Designing an antibody Fv against a DUF1292 protein

The target is a DUF1292 domain-containing protein from the Terrabacteria group: MKKEYDVVVLEDGLEYAVIDEITKNGNTYVYLVNVQDEEDFCIRKVVENDTEKFLVGLSSNEEFDEALLYFVNKNNYNLA

The starting Fv, with heavy chain (HC) and light chain (LC) each numbered sequentially: VH: EVQLVESGGGLVQPGGSLRLSCAASGFKSGYYYLHWVRQAPGKGLEWVAEFLPYLGIPYYADSVKGRFTISADTSKNTAYLQMNSLRAEDTAVYYCARQALPGGPSGLYLRLDYWGQGTLVTVSS VL: DIQMTQSPSSLSASVGDRVTITCRASQSIDDYLAWYQQKPGKAPKLLIYSADYLESGVPSRFSGSRSGTDFTLTISSLQPEDFATYYCQQTDNLPWTFGQGTKVEIK

Computed backbone of the complex, before any changes:
Amino acid sequence: MKKEYDVVVLEDGLEYAVIDEITKNGNTYVYLVNVQDEEDFCIRKVVENDTEKFLVGLSSNEEFDEALLYFVNKNNYNLA
Amino acid sequence: EVQLVESGGGLVQPGGSLRLSCAASGFKSGYYYLHWVRQAPGKGLEWVAEFLPYLGIPYYADSVKGRFTISADTSKNTAYLQMNSLRAEDTAVYYCARQALPGGPSGLYLRLDYWGQGTLVTVSS
Amino acid sequence: DIQMTQSPSSLSASVGDRVTITCRASQSIDDYLAWYQQKPGKAPKLLIYSADYLESGVPSRFSGSRSGTDFTLTISSLQPEDFATYYCQQTDNLPWTFGQGTKVEIK
Repeated sequence: MKKEYDVVVLEDGLEYAVIDEITKNGNTYVYLVNVQDEEDFCIRKVVENDTEKFLVGLSSNEEFDEALLYFVNKNNYNLA
Repeated sequence: EVQLVESGGGLVQPGGSLRLSCAASGFKSGYYYLHWVRQAPGKGLEWVAEFLPYLGIPYYADSVKGRFTISADTSKNTAYLQMNSLRAEDTAVYYCARQALPGGPSGLYLRLDYWGQGTLVTVSS
Repeated sequence: DIQMTQSPSSLSASVGDRVTITCRASQSIDDYLAWYQQKPGKAPKLLIYSADYLESGVPSRFSGSRSGTDFTLTISSLQPEDFATYYCQQTDNLPWTFGQGTKVEIK
């Protein structure tokens, strides 16, 4: 049976599958892939207020590299 | 058009060293894994190593760990496999191959979709 | 390490035959299995990924299936260009590992 993913619509109006999620150092990140282009991925951060959750862009290249490393390490791609 | 081209193979004596290159072109992004897979003459495929050029992260099969080292020159879209302390059992055609997208647990991205044509390494006296 | 046991090691078949090749994993690997075709002197070519997804450009006579830890590659009607060696590969855990190969020859 094939794995099915939750789908979200981002600010560009396109649909993305939520492939993975990780919480590290108080931040929750989601790994998203365009449902119509399997090579088009992005990482978003989950932000909450009292009543809603939203996905926001990352604040820097350094945050993106850090988040990507979290996902890489989660899936056992590691030197150490 | 996506292409991978290996080079640097040749004849070397046991205990010697050789450096292979894998030149990549036509990729849409720099977010991919590069894998080395080898095949001894008349034998099957053996996974050797993977490398994530963007983050500089390699992982090696136990049979080569400590002897082989991956590096890259991202300005040239080229990865290198430095092979030291070569043994007769390292004789093989060495392929580089691509896995698109880093790090997801999804089976949809866990495949080697592009392969080079290989370069022959012969370790013999 | 996850071991992939592929069978048969070789088979002989005629054009038009239905061919099945099996691959068994030493532990559960979910659907994380790929199939490759290799012709003499050429690099392997991806056929199937995620157990039963057909790679773009691969003829529909190729299909994959899973039952537990047993995986099957099927060629529904063998063509002259299908005589080659076939490999399965698990992609669940590093190190990725291949089956030993199945050579498909002309009868």

Every structure and binding outcome here comes from a computed prediction rather than a measurement.

1. The starting design is our first reference. HC Tyr59 in CDR-H2 grazes target Asn78, while HC Pro102 in CDR-H3 rests on target Phe41 and Leu68 and makes a backbone hydrogen bond to target Tyr31. Does changing Tyr59 to Gln and Pro102 to Gly favour or disfavour binding? Result: It disfavours predicted binding. No reliable pose emerges; glycine may loosen the loop and remove useful nonpolar surface.

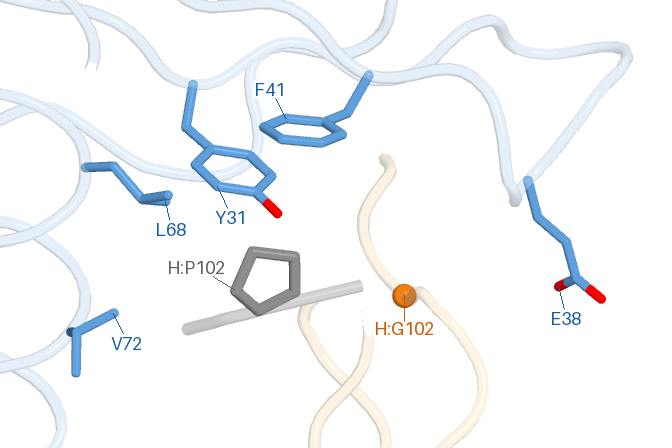
HC Pro102 to Gly near target Tyr31, Phe41 and Leu68, with the old side chain gray, the new residue orange and the target blue. Here and below, any dashes link polar atoms that lie close in one sampled model; the discussion ignores those that don't recur across predictions.

2. HC Gly103 lightly touches target Phe71, Val72 and Asn75, HC Ser106 brushes target Tyr5, and LC Ser50 brushes target Lys2. With Gly103 to Tyr, Ser106 to Thr and Ser50 to Asp, does the variant retain less affinity than the reference? Result: Yes, it is predicted to retain less. Its placement is uncertain, so contacts cannot explain why.

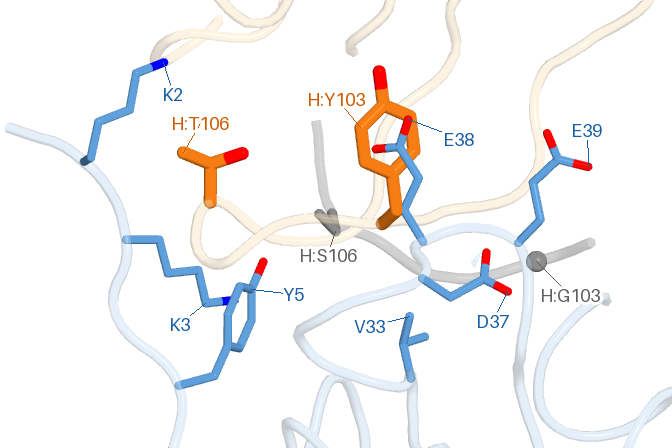
HC Gly103 to Tyr and Ser106 to Thr, with target Tyr5, Val33 and Glu38.

3. HC Tyr54 has no steady partner, HC Pro105 lies against target Asp20, and HC Tyr109 skims target Ile19. In your view, do Tyr54 to Phe, Pro105 to Tyr and Tyr109 to Ala make the binder stick better? Result: No, modelled binding worsens. There is no dependable pose, though tyrosine may be too bulky at 105.

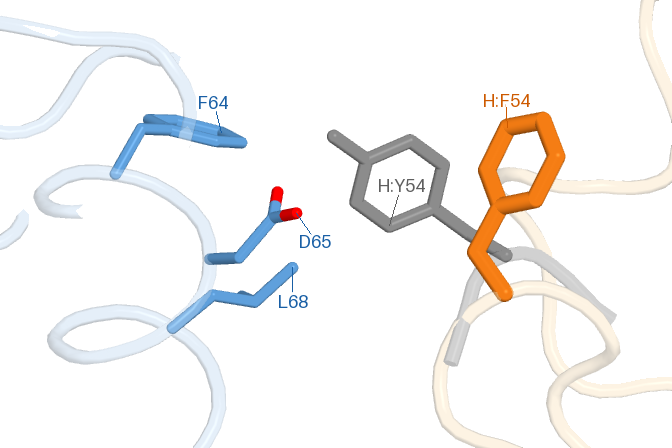
HC Tyr54 to Phe, with target Phe64, Asp65 and Leu68.

4. In CDR-H3, HC Gly103 grazes the target helix around Val72, and HC Arg111 forms a salt bridge with target Glu38. Do Gly103 to Gln and Arg111 to Leu favour or disfavour binding? Result: They disfavour computed binding. The complex is unresolved, but leucine cannot pair with a carboxylate, which is a plausible cost.

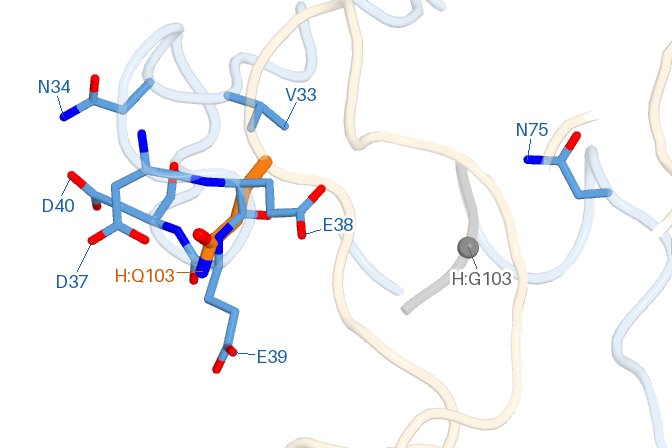
HC Gly103 to Gln, with target Val33, Glu38 and Asn75.

5. HC Pro105 meets target Asp20, and HC Arg111 pairs with target Glu38. Does a variant with Pro105 to Leu and Arg111 to Thr retain less affinity? Result: Yes, its predicted affinity is lower. No clear pose forms. Losing the positive charge is again a suspect, although neither substitution is tested alone.

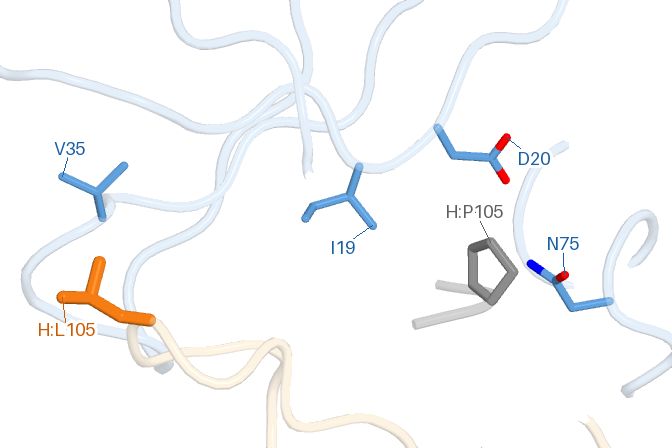
HC Pro105 to Leu, with target Ile19 and Asp20.

6. HC Pro58 in CDR-H2 makes no lasting contact, whereas HC Pro105 sits on target Asp20. Would Pro58 to Ala and Pro105 to Ile make the binder stick better? Result: No, binding is expected to worsen. The variant cannot be placed reliably; removing two prolines may leave the loops less firmly shaped.

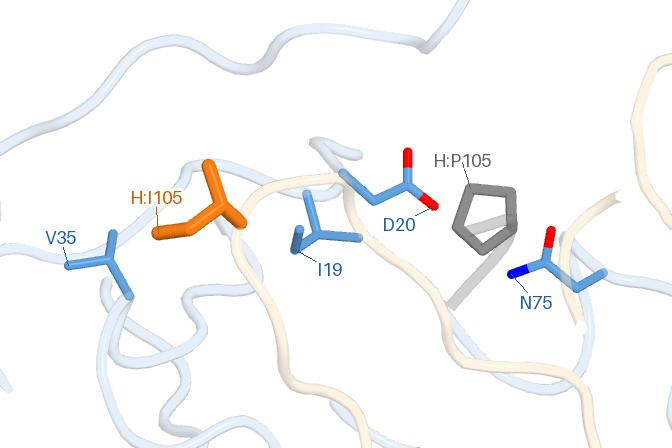
HC Pro105 to Ile, with target Ile19 and Asp20.

7. HC Glu50 and Tyr109 just reach target Tyr77 and Ile19, respectively, and HC Arg111 bridges to target Glu38. Do Glu50 to Met, Tyr109 to Phe and Arg111 to Tyr favour or disfavour binding? Result: They disfavour predicted binding. No trustworthy pose results. Three different replacements of Arg111 now accompany losses, suggesting that its charge matters.

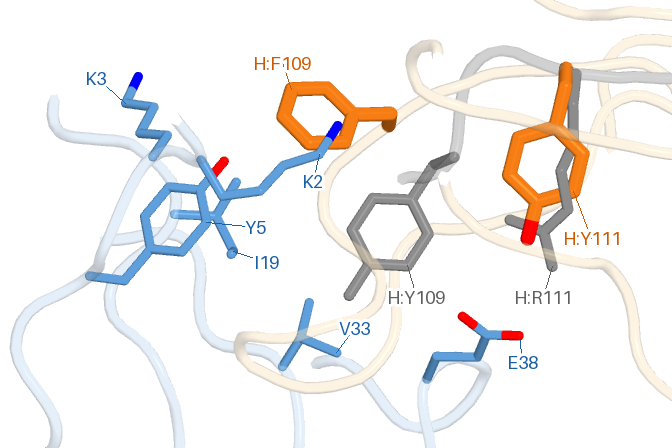
HC Tyr109 to Phe and Arg111 to Tyr, with target Ile19 and Glu38.

8. LC Ser50 in CDR-L2 brushes target Lys2, and LC Leu94 in CDR-L3 leans on target Tyr77. With Ser50 to Ala and Leu94 to Phe, does the variant retain less affinity? Result: No, predicted affinity is about the same, and the reference stays. In a shifted pose, Ala50 makes a backbone hydrogen bond to Lys2, and Phe94 still meets Tyr77. HC Tyr33 and Glu50 gain hydrogen bonds to target Asn73 and Asn76, but HC Arg98 loses its salt bridge to target Glu39. Gains and losses may cancel.

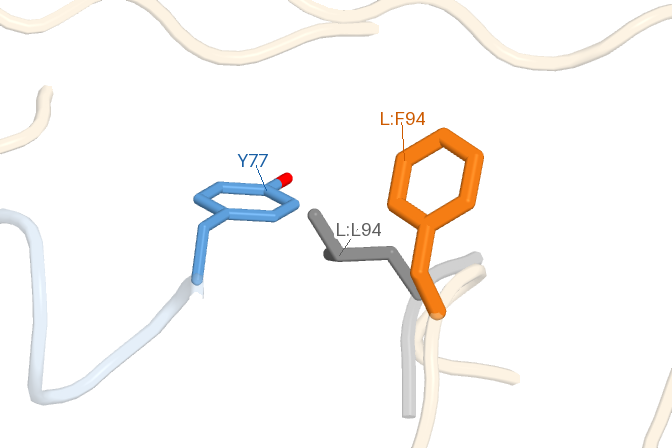
LC Leu94 to Phe, with target Tyr77.

9. HC Leu101 and LC Leu94 lie against the rings of target Phe41 and Tyr77, respectively. Do you expect Leu101 to Met and Leu94 to Thr to improve the grip? Result: No, modelled binding is worse. The pose is uncertain; a more flexible methionine and a smaller, polar threonine may cover those rings less well.

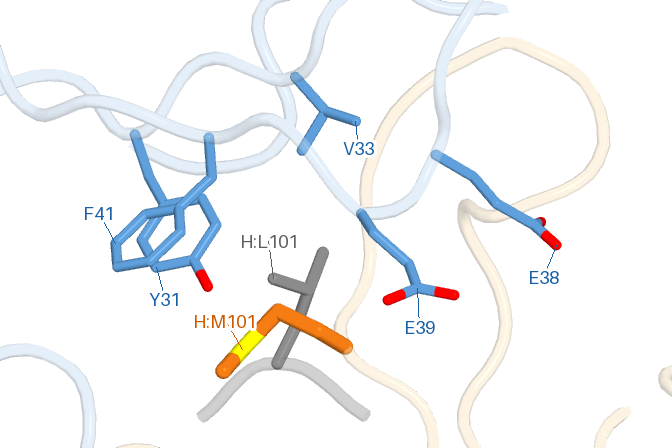
HC Leu101 to Met, with target Glu38, Glu39 and Phe41.

10. Along CDR-H3, HC Pro105 contacts target Asp20, HC Leu108 has no steady partner, and HC Leu110 grazes target Tyr77. Do Pro105 to Lys, Leu108 to Met and Leu110 to Ala favour or disfavour binding? Result: They disfavour computed binding. Lysine beside aspartate looks attractive, but no reliable pose supports that pairing or explains the loss.

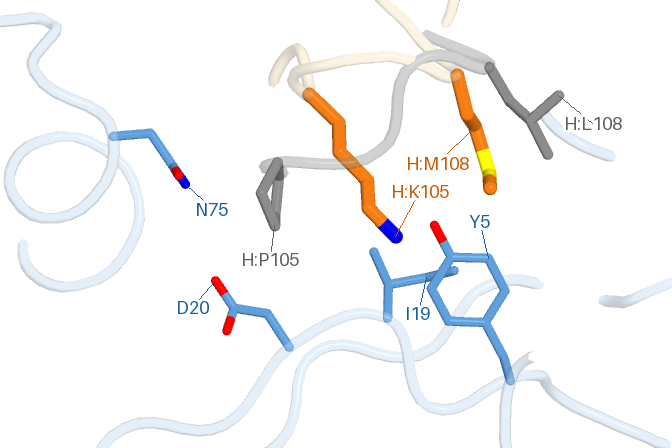
HC Pro105 to Lys and Leu108 to Met, with target Tyr5 and Asp20.

11. HC Tyr33 and LC Leu94 both touch target Tyr77, and HC Leu101 touches target Phe41. With Tyr33 to Leu, Leu101 to Trp and Leu94 to Trp, does the variant retain less affinity? Result: Yes, it is predicted to retain less. It finds no convincing pose, perhaps because two large indole rings crowd sites that accommodate leucine.

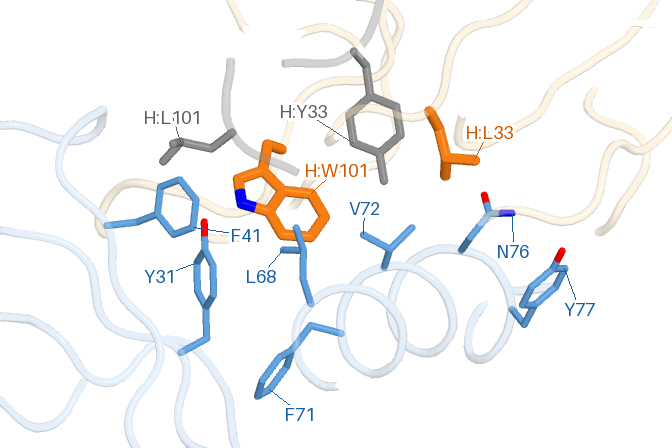
HC Leu101 to Trp and Tyr33 to Leu, with target Phe41 and Tyr77.

12. HC Tyr31 in CDR-H1 rests on target Phe64, and HC Pro105 on target Asp20. Would Tyr31 to Phe and Pro105 to Val make the binder stick better? Result: Yes, predicted binding improves, and this variant becomes the reference. Phe31 contacts both target Phe41 and Phe64, while Val105 keeps Asp20 and adds target Lys74. HC Lys28 also gains a salt bridge to target Asp37 and contact with Glu39. Dropping the hydroxyl may suit the aromatic patch, and compact valine may fit where larger residues struggle, but the credit cannot be divided.

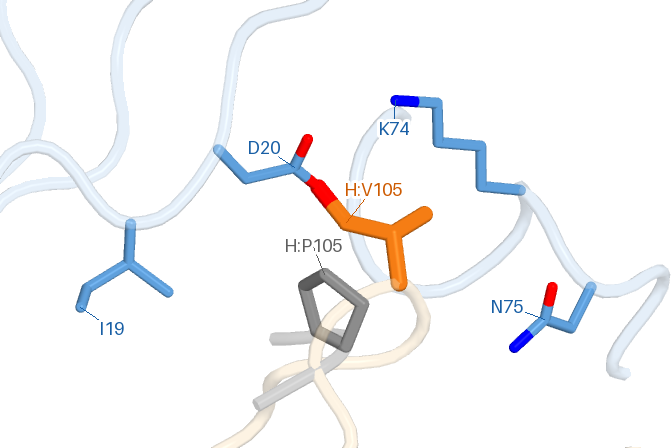
HC Pro105 to Val, with target Asp20 and Lys74.

13. HC Tyr54 now lies along target Phe64, Asp65 and Leu68, hydrogen bonding to Asp65. HC Pro102 still engages target Tyr31, Phe41 and Leu68. Do Tyr54 to Lys and Pro102 to Leu favour or disfavour binding? Result: They strongly disfavour predicted binding. No dependable pose remains. A likely cost is trading an aromatic ring for a charge on a largely hydrophobic helix face.

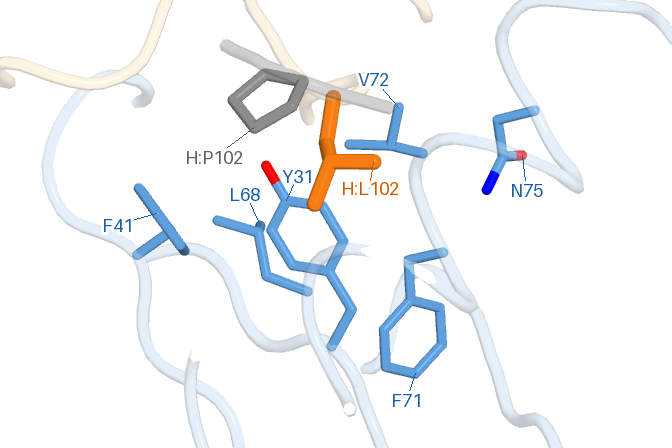
HC Pro102 to Leu, with target Tyr31, Phe41 and Leu68.

14. HC Val105 touches target Asp20 and Lys74, while HC Leu110 has no stable contact. With Val105 to Arg and Leu110 to Ser, does the variant retain less affinity? Result: Yes, its computed affinity is far lower. The pose is unresolved. Arginine may be too long or be repelled by Lys74, and Leu110 may support the loop from within.

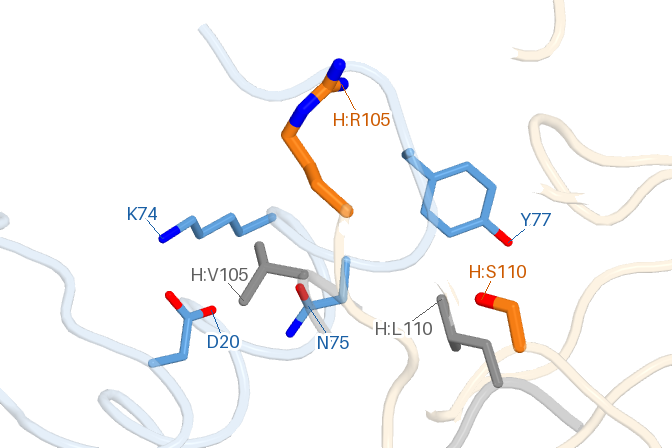
HC Val105 to Arg and Leu110 to Ser, with target Asp20, Lys74 and Tyr77.

15. HC Leu55 in CDR-H2 nestles against target Asp65, Leu68 and Leu69, and HC Leu108 now meets target Tyr5. In your view, do Leu55 to Phe and Leu108 to Trp strengthen binding? Result: No, modelled binding worsens. Phe55 keeps the same partners, while Trp108 leaves Tyr5 for target Asp20, Tyr31, Phe71 and Asn75. The pose shifts, and HC Tyr54 loses target Phe64. The added bulk may disturb the fit even as it creates contacts.

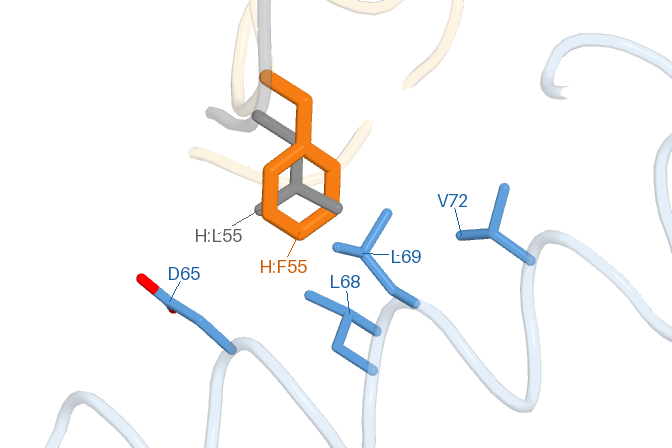
HC Leu55 to Phe, with target Asp65, Leu68 and Leu69.

16. HC Ser106 only skims target Tyr5 and Ile19, and LC Asp92 in CDR-L3 grazes target Asn75. Do Ser106 to Val and Asp92 to Gly favour or disfavour binding? Result: They favour predicted binding, and both join the reference. Val106 settles against Tyr5 and Ile19, while Gly92 hydrogen bonds backbone to backbone with target Asn78. LC Ile29 and Tyr32 reach target Leu79 and Asn78, and HC Tyr59 hydrogen bonds to target Tyr77, although LC Leu94 loses that ring. Valine probably suits its nonpolar neighbours, and glycine may let the target's tail approach.

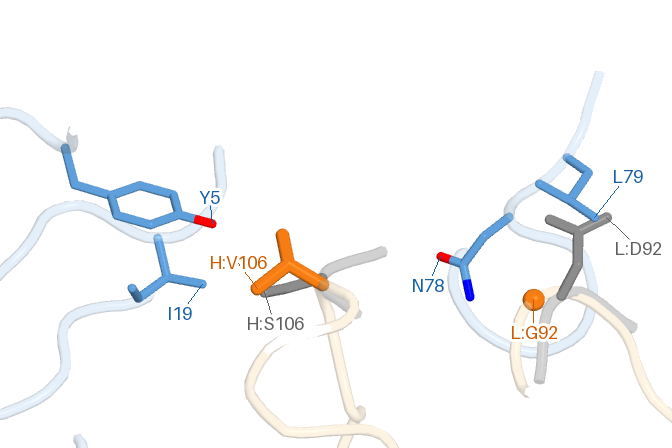
HC Ser106 to Val and LC Asp92 to Gly, with target Tyr5, Ile19 and Asn78.

17. LC Asp52 forms a salt bridge with target Lys2. LC Asn93 touches target Tyr77 and Leu79 and hydrogen bonds to the backbone of Asn78 and Leu79. With Asp52 to Glu and Asn93 to Ser, does the variant retain less affinity? Result: Yes, it is expected to retain less. Glu52 has no steady partner, Ser93 scarcely reaches Leu79, and LC Ile29 and Gly92 each lose a contact with the tail. Side-chain length seems to matter even when charge and polarity are preserved.

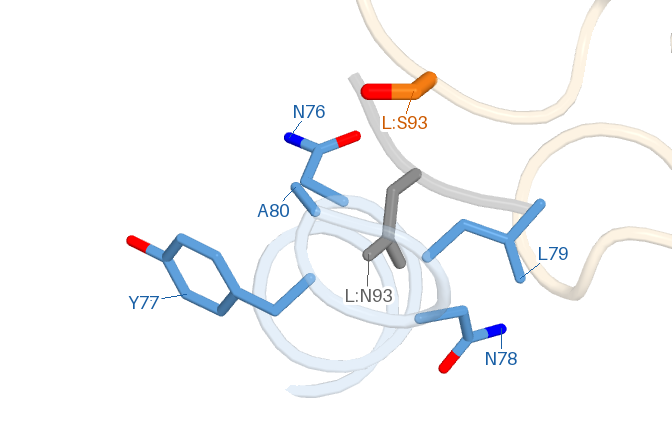
LC Asn93 to Ser, with target Tyr77, Asn78 and Leu79.

18. HC Pro102 engages target Tyr31, Phe41 and Leu68, HC Gly103 grazes target Phe71, Val72 and Asn75, and LC Thr91 brushes target Asn78. Would Pro102 to Leu, Gly103 to Leu and Thr91 to Ser make the binder stick better? Result: Yes, predicted binding improves, making this the reference. Leu102 keeps only Leu68, Leu103 covers target Tyr31 and Asn75, and Ser91 has no steady contact. HC Val105 and Val106 gain packing and a backbone hydrogen bond, respectively, with target Tyr5, while CDR-L3 loses some hydrogen bonds. The repacked CDR-H3 may outweigh those losses. Since Leu102 is tolerated here, the drop in variant 13 may reflect Lys54 or a need for these accompanying substitutions.

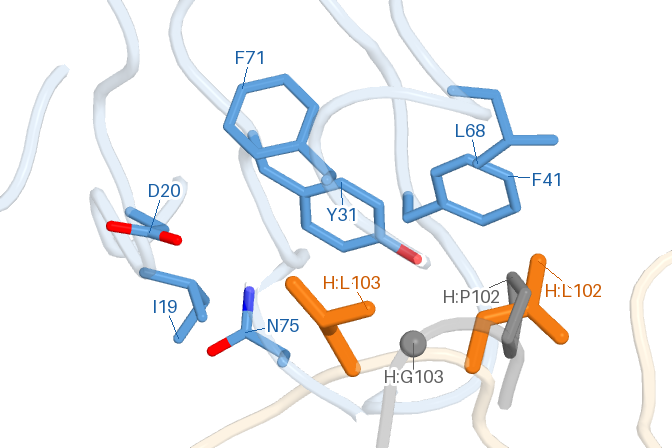
HC Gly103 to Leu and Pro102 to Leu, with target Tyr31, Leu68 and Asn75.

Variant 18 is the best overall, with far better predicted binding than the start and a confidently modelled interface. It carries HC Phe31, Leu102, Leu103, Val105 and Val106, together with LC Ser91 and Gly92.

Its sequence: VH: EVQLVESGGGLVQPGGSLRLSCAASGFKSGFYYLHWVRQAPGKGLEWVAEFLPYLGIPYYADSVKGRFTISADTSKNTAYLQMNSLRAEDTAVYYCARQALLLGVVGLYLRLDYWGQGTLVTVSS VL: DIQMTQSPSSLSASVGDRVTITCRASQSIDDYLAWYQQKPGKAPKLLIYSADYLESGVPSRFSGSRSGTDFTLTISSLQPEDFATYYCQQSGNLPWTFGQGTKVEIK

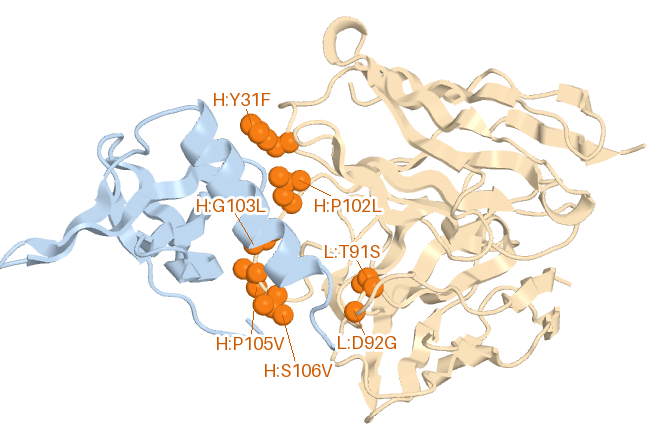
The whole final complex, with the target pale blue, the binder pale orange and side chains that differ from the start as orange spheres.

What does this target want from a binder? The predictions favour aromatic and aliphatic cover for target Phe41 and the helix face from Phe64 to Val72, supplied by HC Phe31, Leu52, Tyr54, Leu55 and Leu102, with Tyr54 also hydrogen bonding to target Asp65. They favour leucine at HC 103 against target Tyr31, and compact valines at HC 105 and 106 beside target Tyr5.

Around that core, they favour complementary charges: HC Lys28 with target Asp37, HC Arg111 with target Glu38, and LC Asp31 with target Lys2. The target's tail, Tyr77 to Leu79, is held by the backbone of LC Gly92, by LC Ile29, Tyr32, Asn93 and Leu94, and by HC Tyr59 and Tyr109.

The predictions discourage removing HC Arg111, placing lysine at HC 54 or anything larger than valine at HC 105, enlarging HC 55 and 108 together, and combining LC Glu52 with Ser93. Because every variant combines substitutions, each preference at a single position remains an inference.